# A helical minibinder against a nuclear transport factor 2 family protein

The surface this binder covers is a stretch of beta strands, with adjoining loops, on a nuclear transport factor 2 family protein from Alphaproteobacteria. It offers aromatic and aliphatic side chains alongside charges of both signs, and the 68-residue binder lays two helices against it. All structures here are computed, and every verdict on binding comes from a predicted interface score, not an experiment.

Target: MLAALAVAAPAPAAPGRVREAEAFMAAYAQDLRSGDRAAIAGRYDRRGAWRVGNGEKSFSGWQDIRARYQGPAWSPPSSFAWRELSFEPVGEGVVVAGLFDWGVGAGKPVLTFSYSALLVRRGGALRIRLEDESGPAKPRAPER

Starting binder: MKKKKIERIYAIFKARYKDVVDALKEFRKMSSKNGGFPSSDKKEYEAYEELERSLYEALKELERKLKE

Each mutant is made from and compared with the template, the best design so far. Mutations are always in the binder.

1. Ala58 to Lys sends computed binding sharply down. This alanine in helix 2 rests against the target's Val90, and with lysine the complex has no reliable predicted arrangement. A long, charged side chain probably cannot fit such a close, nonpolar contact.

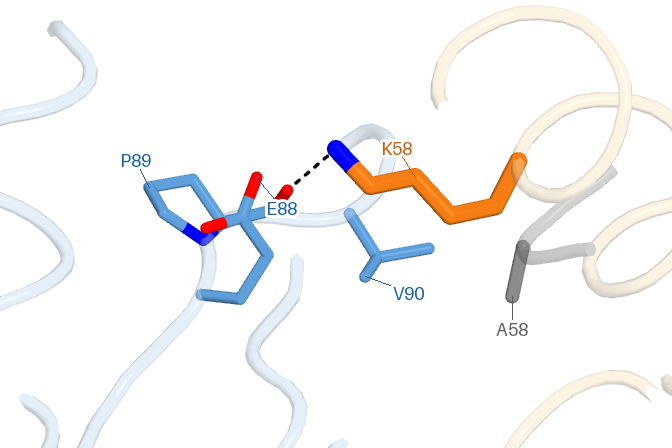
Ala58 to Lys near the target's Glu88, Pro89 and Val90, with the old side chain gray, the new one orange and target residues blue. These views use one predicted model apiece and draw its polar contacts as dashes; the text goes by what most predictions agree on, which may be fewer bonds.

2. Ala47 to Val ranks lower. Both residues, in helix 2, touch the target's Phe59 and hydrogen-bond through their backbone to its Arg129, so the contacts leave the drop unexplained. One possibility is that valine, which branches close to the backbone, suits the helix less well.

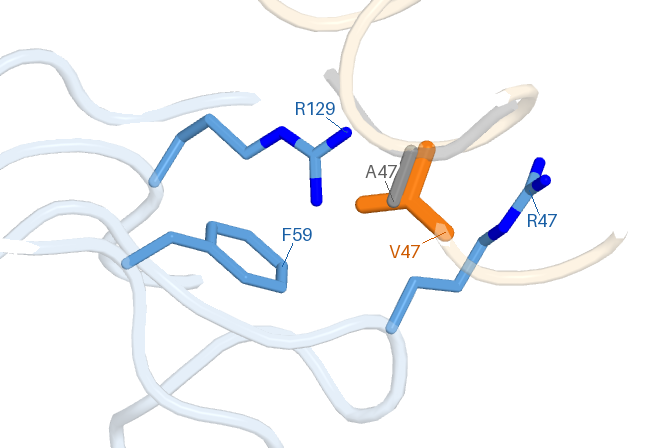
Ala47 to Val beside the target's Arg47, Phe59 and Arg129.

3. Leu55 to Ile is inferior by the score. From helix 2, leucine reaches the target's Leu118 and Leu130, while isoleucine keeps only Leu130. The binder's Asp19 also loses its salt bridge to the target's Lys57, though its N-terminal end gains contacts. The two isomers are similarly hydrophobic, so shape seems to matter.

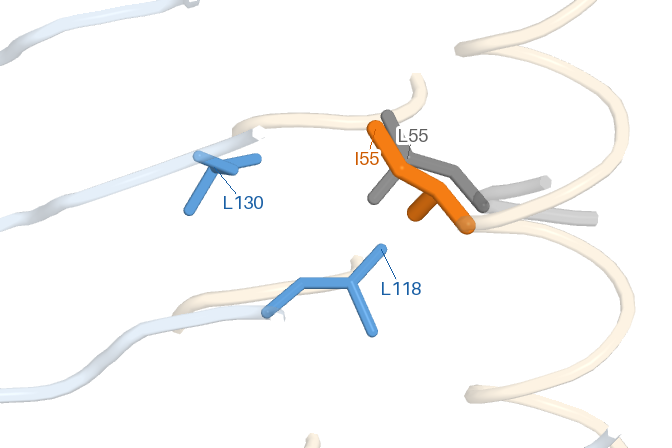
Leu55 to Ile with the target's Leu118 and Leu130.

4. With Ala47 to Gln, computed binding goes up, and this mutant becomes the template. Contact with the target's Phe59 persists, and the side chain now supplies the hydrogen bond to its Arg129. A flexible arm with a polar tip plausibly suits a spot between an aromatic ring and a charge.

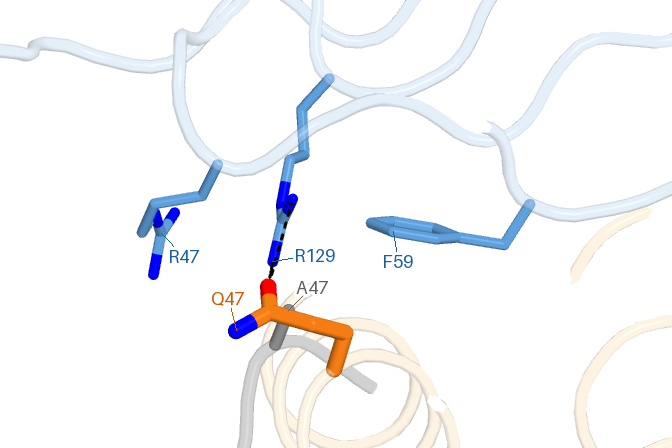
Ala47 to Gln beside the target's Arg47, Phe59 and Arg129.

5. Ala58 to Phe ranks far lower. The alanine's contact with the target's Val90 gives way to a complex that cannot be modelled with confidence. Since a nonpolar ring fares as poorly as lysine, size is the likelier problem for both.

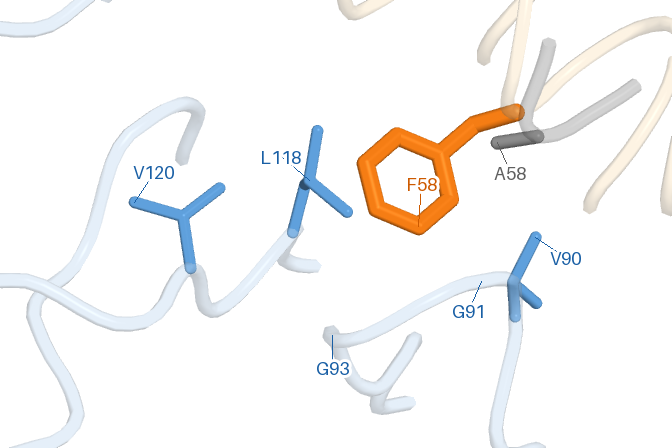
Ala58 to Phe near the target's Val90, Gly91, Leu118 and Val120.

6. Leu62 to Phe lowers computed binding. Late in helix 2, leucine lies against the target's Glu88 and Val90; phenylalanine keeps both and adds Val95. The contacts do not explain the loss, but they show that touching more of the target need not improve a prediction.

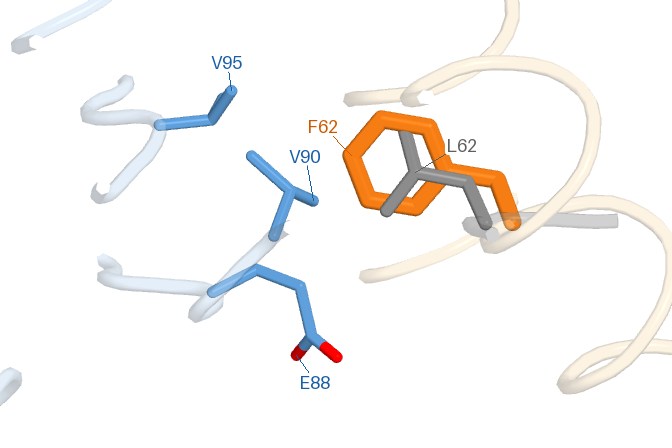
Lys-flanked helix 2 is left out of this name: Leu62 to Phe with the target's Glu88, Val90 and Val95.

7. Lys5 to Gly ranks about level, so the template stays. The lysine, early in helix 1, only grazes the target's Ser86, and glycine makes no lasting contact. The lysine apparently contributes little.

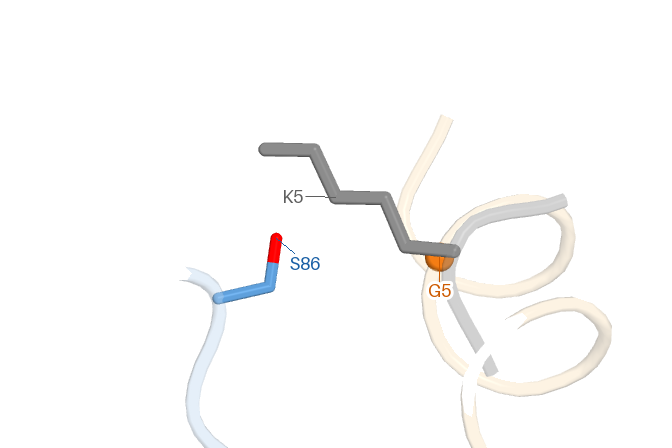
Lys5 to Gly near the target's Ser86.

8. Gln47 to Tyr is far inferior by the score. Tyrosine lies against the target's Phe59 and Arg47 but gives up the hydrogen bond to Arg129, and contacts gained elsewhere do not compensate. Its rigid ring may be too bulky for a place that accepts glutamine.

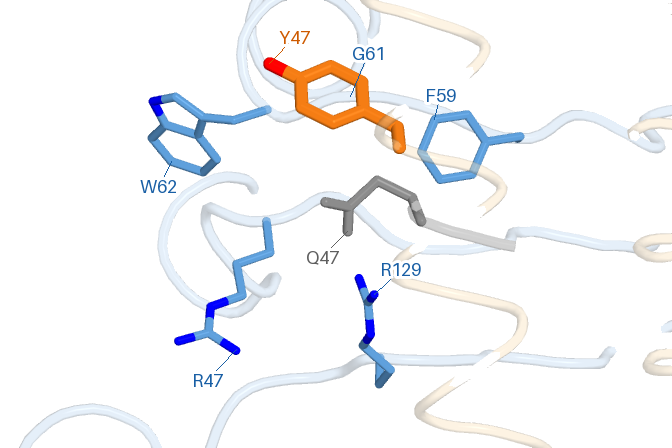
Gln47 to Tyr among the target's Arg47, Phe59, Trp62 and Arg129.

9. Asp19 to Glu leaves computed binding essentially unchanged and is not kept. In helix 1, aspartate forms a salt bridge with the target's Lys57. Glutamate still touches that lysine but loses the bridge and approaches the like charge of the target's Asp132. The bridge therefore seems dispensable.

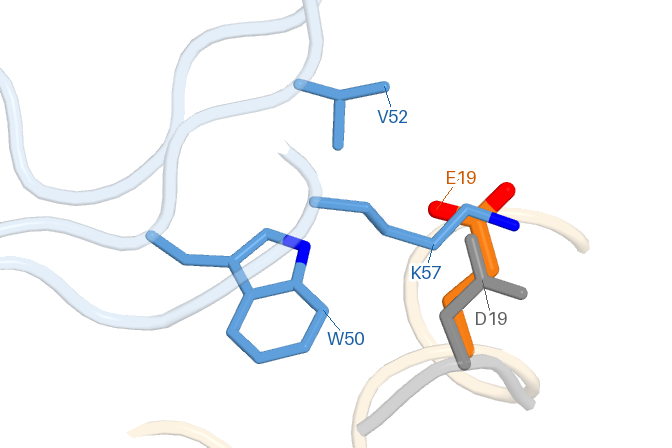
Asp19 to Glu with the target's Trp50, Val52 and Lys57.

10. For Glu61 to Leu, computed binding falls steeply. Both residues meet the target's Val90 from helix 2, but only glutamate hydrogen-bonds to the backbone of its Gly91. The binder's Ile6, Ile9 and Phe13 also lose contacts, while Met1 and Lys5 gain some. Losing a polar group beside this loop may alter how the whole binder sits.

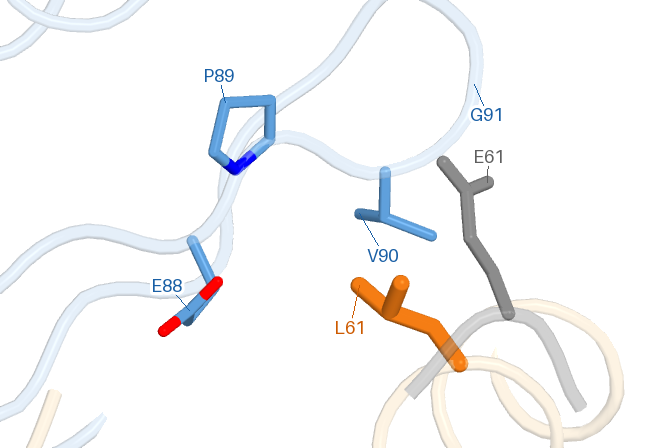
Glu61 to Leu near the target's Glu88, Pro89, Val90 and Gly91.

11. Ala23 to Leu ranks lower. Either residue touches the target's Trp50 from helix 1, so the added bulk finds no new partner. The contacts give no clear cause, although leucine may crowd the tryptophan ring.

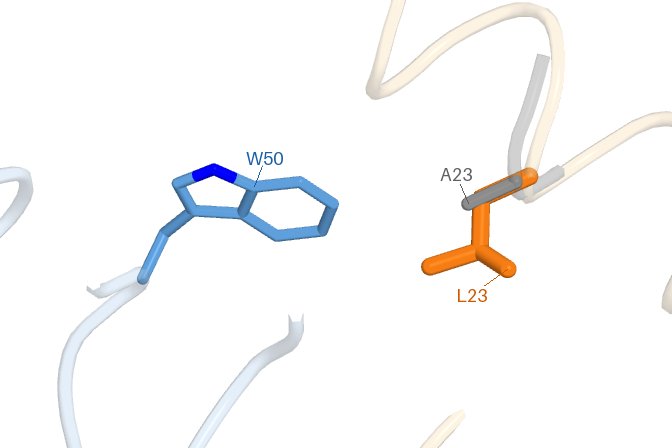
Ala23 to Leu against the target's Trp50.

12. Arg16 to His is superior by the score and is carried forward. In helix 1, histidine keeps arginine's packing against the target's Leu130 and Asp132 but gives up the salt bridge to Asp132. A compact, mostly neutral ring may fit this partly hydrophobic spot better. It would also avoid the repulsion suggested by the starting model, where arginine lies near the target's Lys57.

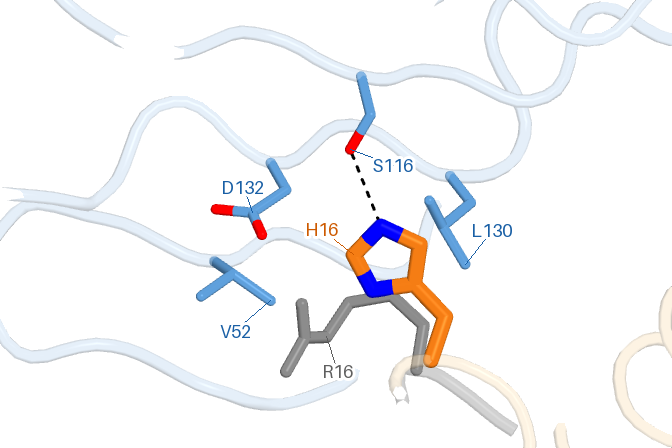
Arg16 to His with the target's Val52, Ser116, Leu130 and Asp132.

13. Lys5 to Glu raises computed binding, giving a new template. Glutamate turns a glancing contact with the target's Ser86 into a hydrogen bond, and the binder's Met1 gains contact with the target's Val95. Because glycine made no difference here, the benefit probably comes from what glutamate adds, more than from removing lysine.

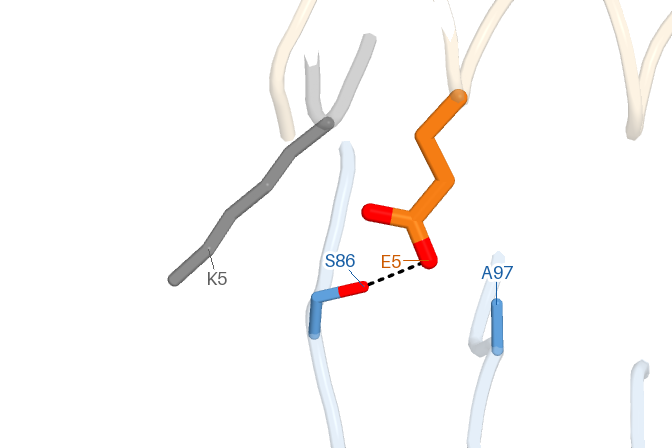
Lys5 to Glu near the target's Ser86 and Ala97.

14. Glu50 to Asp is on a par by the score and is set aside. This helix 2 residue keeps its backbone hydrogen bond to the target's Arg129, and aspartate adds salt bridges to that arginine and the target's Arg47. Exposed ion pairs often gain little over contact with water, which may explain the tie.

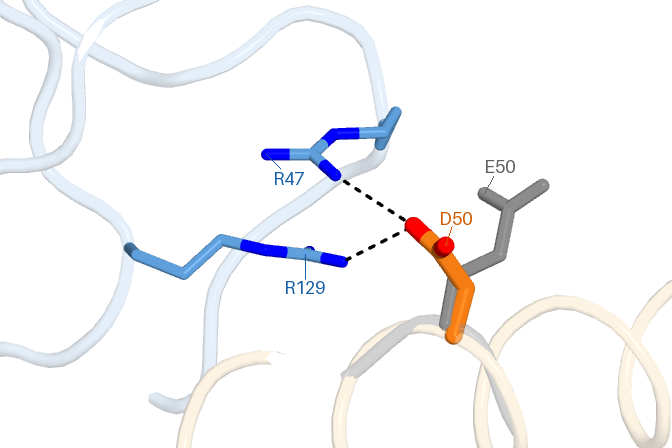
Glu50 to Asp with the target's Arg47 and Arg129.

15. Met1 to Leu ranks much the same, and methionine stays. At the binder's tip, methionine lies along the target's Ser86, Phe87, Glu88 and Val95, with backbone hydrogen bonds to Phe87 and Glu88. Leucine keeps only the packing on Ser86 and Glu88. Meanwhile the binder's His16 trades its hydrogen bond to the target's Asp132 for one to Ser116. This end of the interface seems to tolerate rearrangement.

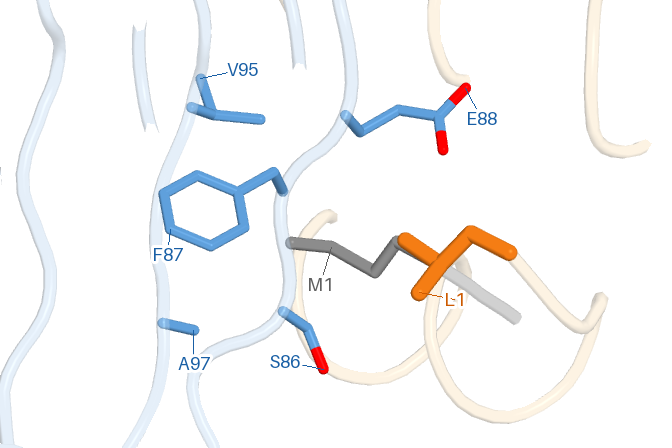
Met1 to Leu beside the target's Ser86, Phe87, Glu88 and Val95.

16. With Glu61 to Tyr, computed binding goes down. Both residues touch the target's Val90, and in this template glutamate shows no bond to Gly91. Contacts shift around the binder's Met1 and His16, but similar shifts were harmless in the previous mutant. Taken with leucine, the result suggests that a charged side chain suits this edge better than a largely nonpolar one.

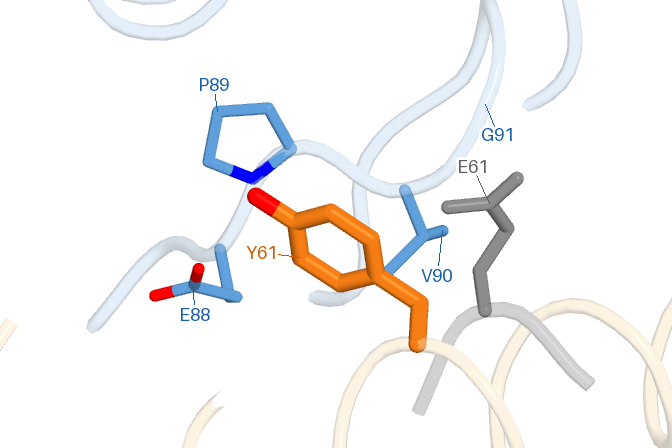
Glu61 to Tyr near the target's Glu88, Pro89, Val90 and Gly91.

17. Glu7 to Lys leaves computed binding about where it was and is not adopted. Neither residue makes lasting contact with the target from this spot in helix 1, which is probably why reversing the charge matters so little.

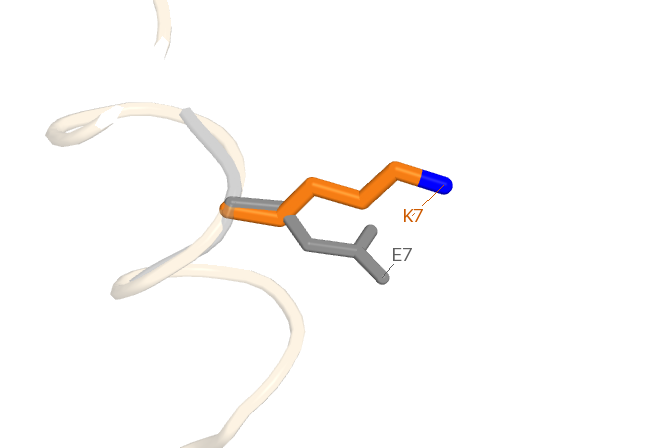
Glu7 to Lys, with no target residue close enough to be drawn.

The best design overall is mutant 13, which combines Ala47 to Gln, Arg16 to His and Lys5 to Glu. It ranks far higher than the start, and its interface is predicted with confidence.

Final binder: MKKKEIERIYAIFKAHYKDVVDALKEFRKMSSKNGGFPSSDKKEYEQYEELERSLYEALKELERKLKE

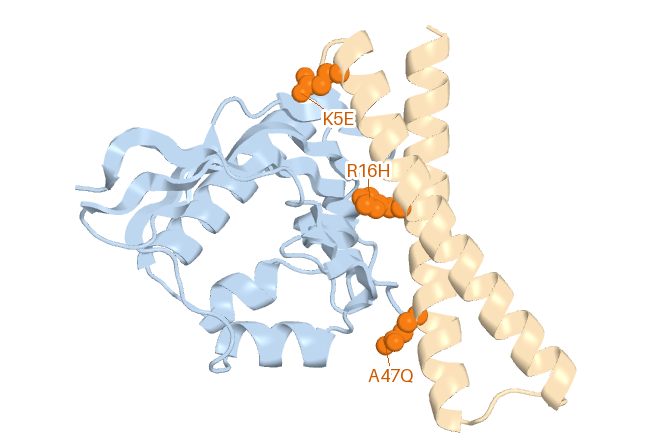
The final complex, with the target pale blue, the binder pale orange and the side chains that differ from the start as orange spheres.

In the final model, the binder's Phe13, Leu55, Ala58 and Leu62 cover a hydrophobic patch that includes the target's Val90, Val95, Leu118 and Leu130. The binder's Val20 and Leu51 meet the target's Trp50, its Tyr48 meets Phe59, and its Lys65 pairs with Glu88. Phe13 and these last four were never mutated, so their importance is inferred from contacts alone.

The predictions favor small side chains at binder positions 23 and 58, and leucine at 55 and 62. Around this core they favor polar residues. Glu5 bonds to the target's Ser86, His16 bonds to its Trp50 and Asp132, and Glu61 sits beside its Val90. Gln47 lies on the target's Phe59, though its bond to Arg129 is absent from the final model. The substitutions tried at binder positions 1, 7, 19 and 50 make little difference, even when a salt bridge is gained or lost. Above all, the predictions disfavor bulk at 58, tyrosine at 47 and leucine at 61.